Student: The target is an ELMO domain-containing protein from Mucorineae: MLLYRISQSVSTPYDTNNKEHEDKLLELWNKMMPNTPLETRISKQWVDIGFQGNDPATDFRGMGIQGLNDLLYFVNHYPDQVHSILQHASHPVYWYPYAIVGINITRFAYRLLESKKLQMYLFKYGLAYEEFYCYLFYHFNRFWSSFSVIEFEQRFIEFQGVIEKDLIQQNIKPLNTYNKEYTNIQ

The starting minibinder is: MELTPEEKQEEIYQLESRIIRLVFFGPNPKDENGEPRPPFPESNMTPEEKEEALEIMKPLVARLIELKLQ

Here is the predicted structure of the unmutated complex.
């Protein structure tokens, strides 16, 4: 079932000797920065998309390969939104580390899945976990209007509270429905 | 005091990387011995460690903004 699949992925460490893991990481760079080649696998460029240093493998220790899978899903399915979000996350003053925040969003989504509230919601609406991840990141970016990265812990707790309230009130809509709803049915 | 473009980019990289580590892992990376530390409050930072990290970060964030707005 869904929780089992995601929990296995969370429990799978990023492994630099695993070609599939490394291929996913390199695909992430290419999709996030299509006009800027990665110079080397170990590169300061990784901070430009919000990893903590020159080797992203160390950033996946908390959420395993699921952290990478979620980042990759979002850029593959919502590239225009992701590029707009990265532009905001790269703001000189209001920046936040895109990749690290994305991994924190994986953790939050996984915590909601464990609470069974998310499982019943996804089942009721026939929605994939990955679409809920994209919803979270999209709305986190809108929530992050003019905060400093120093405030991350406080602001992320506030954001989680907003989302949990919306789940209780059944006010969650996946991003893949937004164009249909907001275009007023041509 | 003029930085070359290369020196400026290096300082920006170091500042961003250090700030990220302080925000998400705190001033004491005691899990570098292979013990996982998630990038979330479950890192077990005490209120004192959070306040210490904040005081370290304030001048770093100010310097980063200065460099990026040049």

Tutor: All structures and binding effects here are computed, and none has been checked by experiment.

Student: What does F40→I do in the binder's loop?

Tutor: Computed binding holds about level. F40 only grazes the target's N104 and R107, while isoleucine rests against M63 and R107. Other contacts come and go, perhaps cancelling out, and the starting design remains the running best.

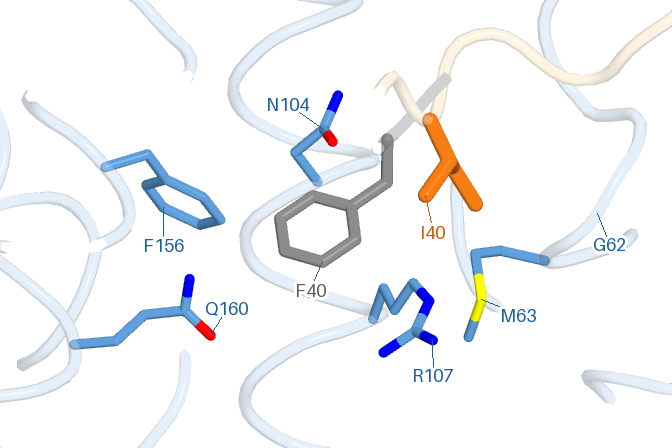
F40→I near target M63, N104 and R107, with the old side chain gray, the new one orange and target residues blue. The close-ups each come from a single predicted structure, whose polar contacts are dashed; the text goes by what most predictions agree on, which may be fewer bonds.

Student: And R21→M, in the first helix?

Tutor: Computed binding goes down. Both side chains lie against the target's Q52, so the contacts don't explain the drop. A polar residue may suit this spot beside a glutamine better.

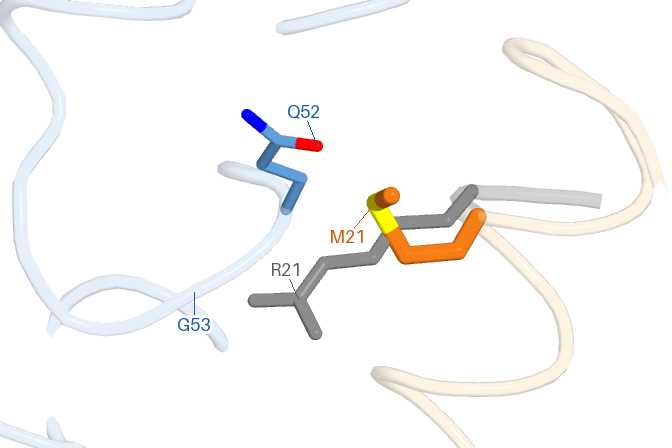
R21→M beside target Q52 and G53.

Student: What about F25→P?

Tutor: That mutation lowers computed binding. The ring touches the target's Q52, whereas proline makes no lasting contact. Binder S17 also loses its hydrogen bond to the Q52 backbone, possibly because proline distorts the helix.

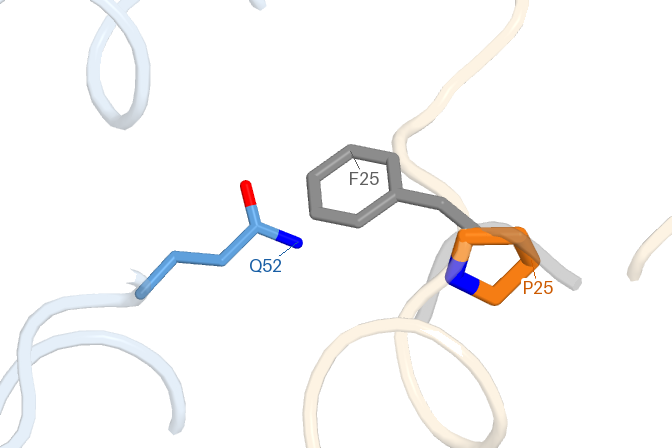
F25→P beside target Q52.

Student: How does reversing a charge with E16→K fare?

Tutor: Computed binding is essentially unchanged. Lysine keeps glutamate's contact with the target's V47 and also reaches W95. Neither forms a salt bridge, which suggests charge matters little here.

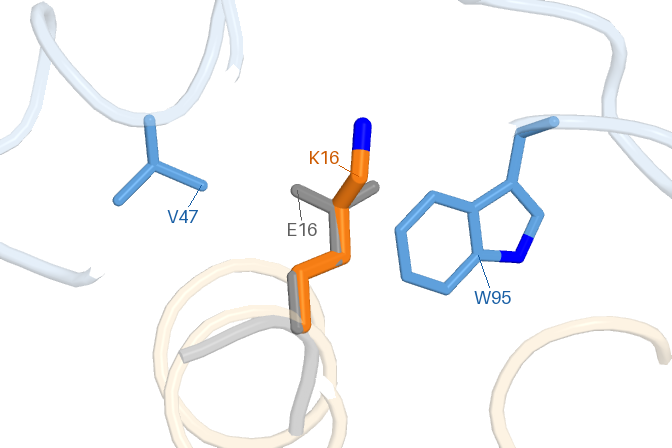
E16→K with target V47 and W95.

Student: What happens with Y13→D?

Tutor: Computed binding goes down sharply. Tyrosine lies against the target's K44 and V47. Aspartate gives up both contacts and puts a negative charge near the target's D48, so lost packing and repulsion probably add up.

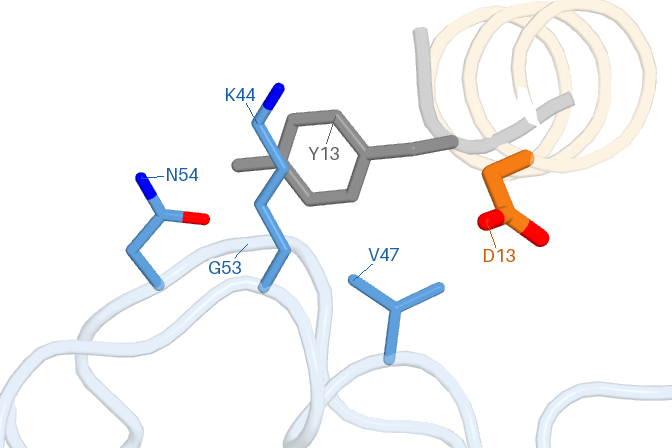
Y13→D near target K44 and V47.

Student: And E51→A, in the second helix?

Tutor: There is no real change in computed binding. Neither residue has a stable contact with the target, so trimming this side chain presumably removes nothing the interface needs.

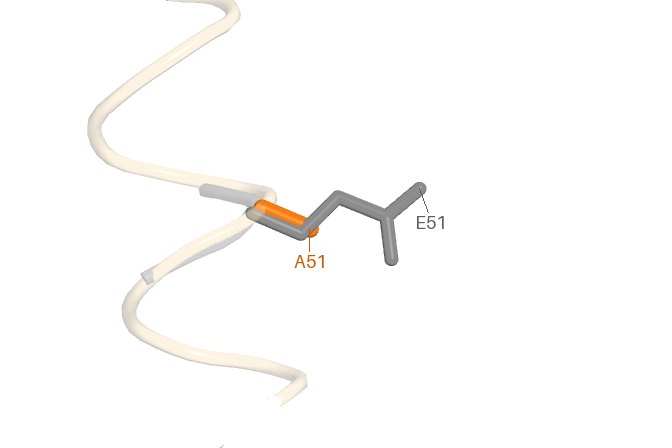
E51→A, with no target residue near enough to show.

Student: How about I20→H?

Tutor: It brings a large fall in computed binding. Isoleucine nestles against the target's Q52, W95 and P97. Histidine keeps those, adds G50 and I100, and hydrogen-bonds to the F51 backbone. The extra contacts don't account for the fall, but burying a polar ring in a largely hydrophobic site may cost more than they return.

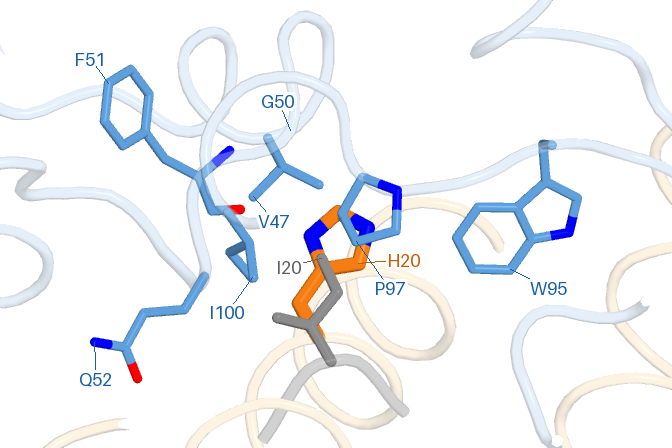
I20→H among target F51, Q52, W95 and P97.

Student: What does K68→F do, near the end of the second helix?

Tutor: Computed binding drops steeply. Phenylalanine touches the target's P92 just as lysine does, but binder I65 loses V93, among other shifts. A rigid, nonpolar ring may fit this target loop less well than a flexible, charged chain.

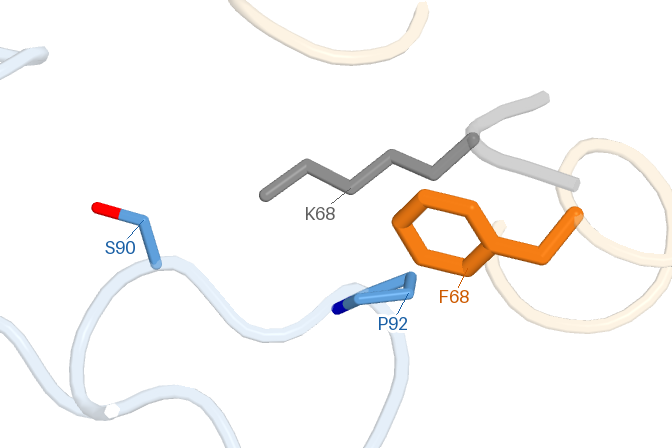
K68→F beside target S90 and P92.

Student: Back at position 21, what about R21→T?

Tutor: Computed binding stays about the same. Where arginine leans on the target's Q52, threonine hydrogen-bonds to it. Together with the methionine variant, this suggests polarity counts for more than length.

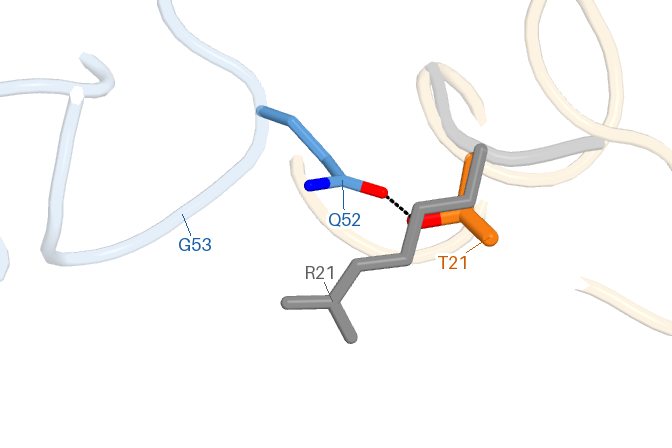
R21→T beside target Q52 and G53.

Student: And E16→A?

Tutor: Computed binding hardly moves. Alanine only brushes the target's V47 and W95, so glutamate's packing on V47 seems dispensable. This position tolerates acidic, basic and small residues alike.

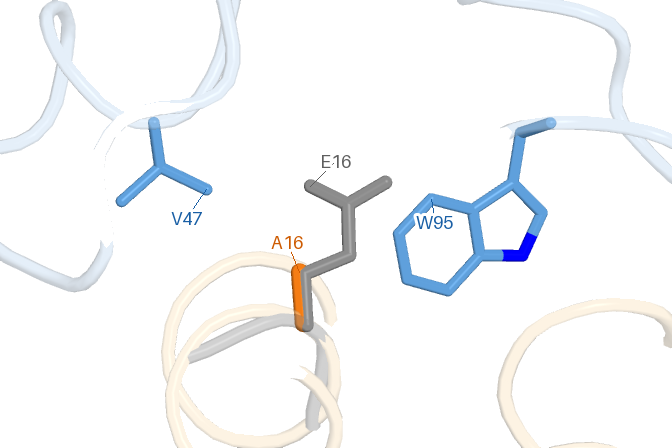
E16→A with target V47 and W95.

Student: What comes of E10→H?

Tutor: The variant roughly matches the running best in computed binding. Glutamate's salt bridge to the target's K44 gives way to a hydrogen bond and packing with the same lysine, apparently an even trade. No mutation has been carried forward so far.

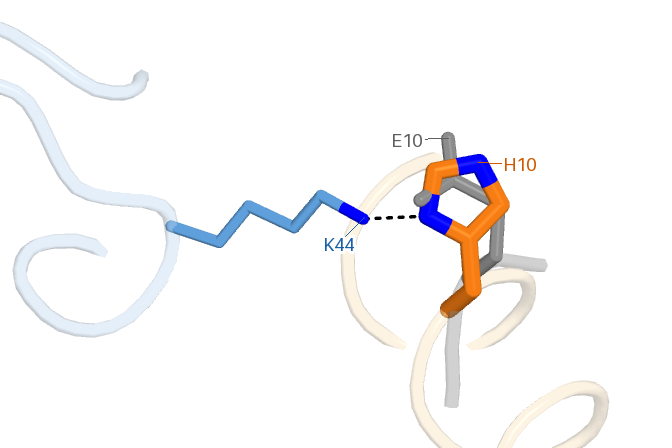
E10→H beside target K44.

Student: How does K68→R fare?

Tutor: Computed binding goes up, and this variant becomes the running best. Arginine keeps lysine's contact with the target's P92, hydrogen-bonds to that residue's backbone and also lies against W95. Its flat guanidinium group can both donate hydrogen bonds and pack on a ring, which likely explains the gain. Phenylalanine has no such donor.

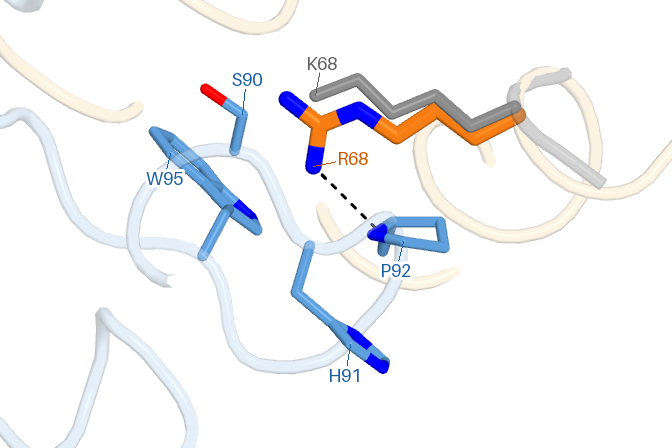
K68→R with target H91, P92 and W95.

Student: On that background, what does F24→D do?

Tutor: Computed binding goes down. Phenylalanine sits against a hydrophobic patch formed by the target's P97, I100, V149 and F152. Aspartate retains only I100 and comes near the like-charged D59. The binder also shifts, and its F40 loses several contacts, so the ring probably helps seat the whole design.

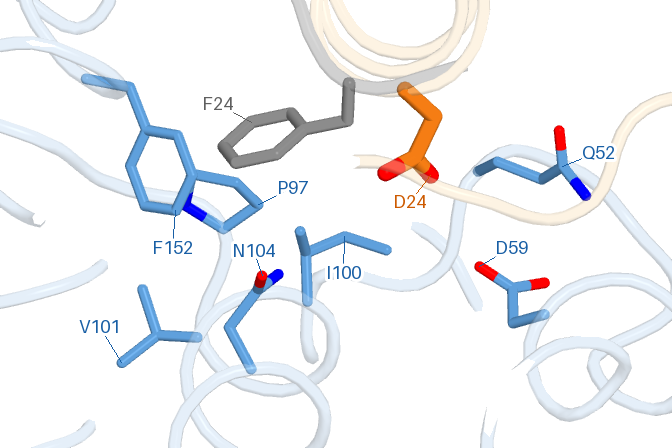
F24→D among target D59, P97, I100 and F152.

Student: And S43→E, in the binder's loop?

Tutor: This raises computed binding. Serine has no consistent partner, while glutamate reaches the target's R107, packing against it and forming a salt bridge. That pairing plausibly drives the gain, though the loop also rearranges, with binder P39 leaving R61 and G62 for I100. The running best now carries K68→R + S43→E.

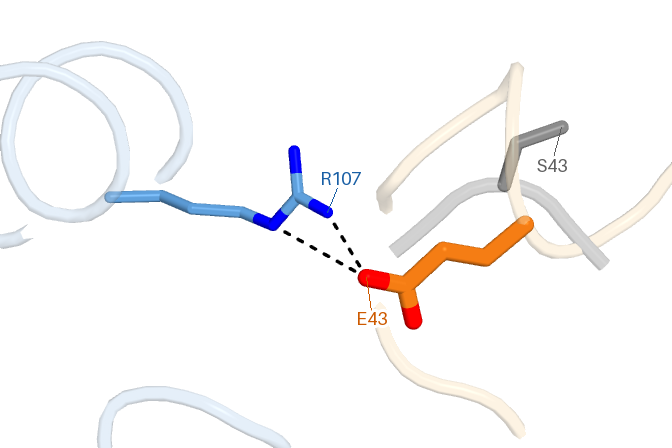
S43→E beside target R107.

Student: What about P38→L?

Tutor: Computed binding is much as before. Proline touches the target's R61, and leucine touches both R61 and G62. Binder F24 gains N104 while V23 loses I150, with no apparent net benefit, so proline stays.

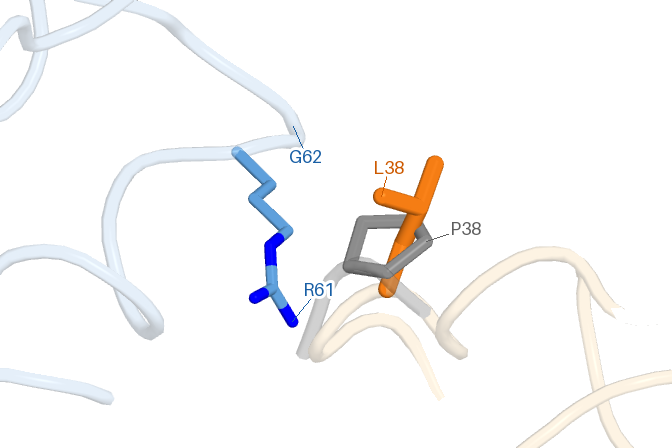
P38→L with target R61 and G62.

Student: What does F25→P do on the current running best?

Tutor: Computed binding goes down a long way. Here F25 contacts both Q52 and I100 of the target, and proline scarcely reaches Q52. Binder S17 again loses its hydrogen bond. Having no backbone NH, proline may unsettle the helix as well as removing the ring's packing.

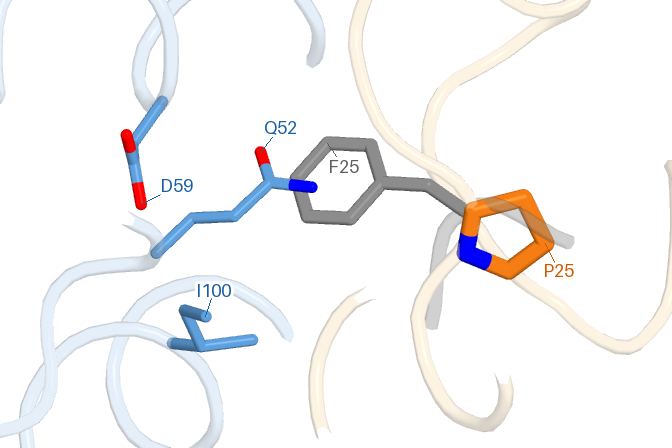
F25→P near target Q52 and I100.

Student: Which design comes out best overall?

Tutor: The one with K68→R + S43→E. Its computed binding is up from the start, and its interface is predicted with confidence: MELTPEEKQEEIYQLESRIIRLVFFGPNPKDENGEPRPPFPEENMTPEEKEEALEIMKPLVARLIELRLQ

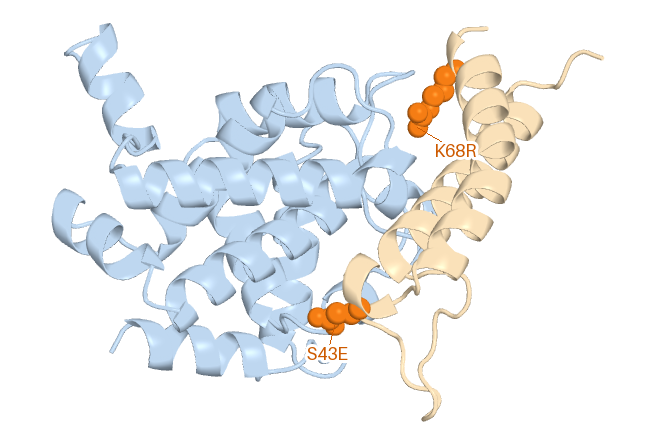
The final complex, with the target pale blue, the binder pale orange and the side chains at mutated positions 43 and 68 as orange spheres.

Student: So what does this target want from a binder?

Tutor: The predictions favor a first helix with aromatic and hydrophobic anchors: Y13 on the target's K44 and V47, I20 on Q52, W95 and P97, F24 on the patch around I100 and F152, and F25 on Q52 and I100. Around that core, they favor arginine at binder position 68, reaching the target's P92 backbone and W95, and glutamate at 43, pairing with R107.

Binder position 21 seems to prefer a polar side chain, while 10, 16, 38, 40 and 51 tolerate the replacements tried. The predictions argue against aspartate at 13 or 24, near the target's own acids, and against histidine at 20, methionine at 21, proline at 25 and phenylalanine at 68. Extra contacts alone do not ensure stronger computed binding when the chemistry is a poor match.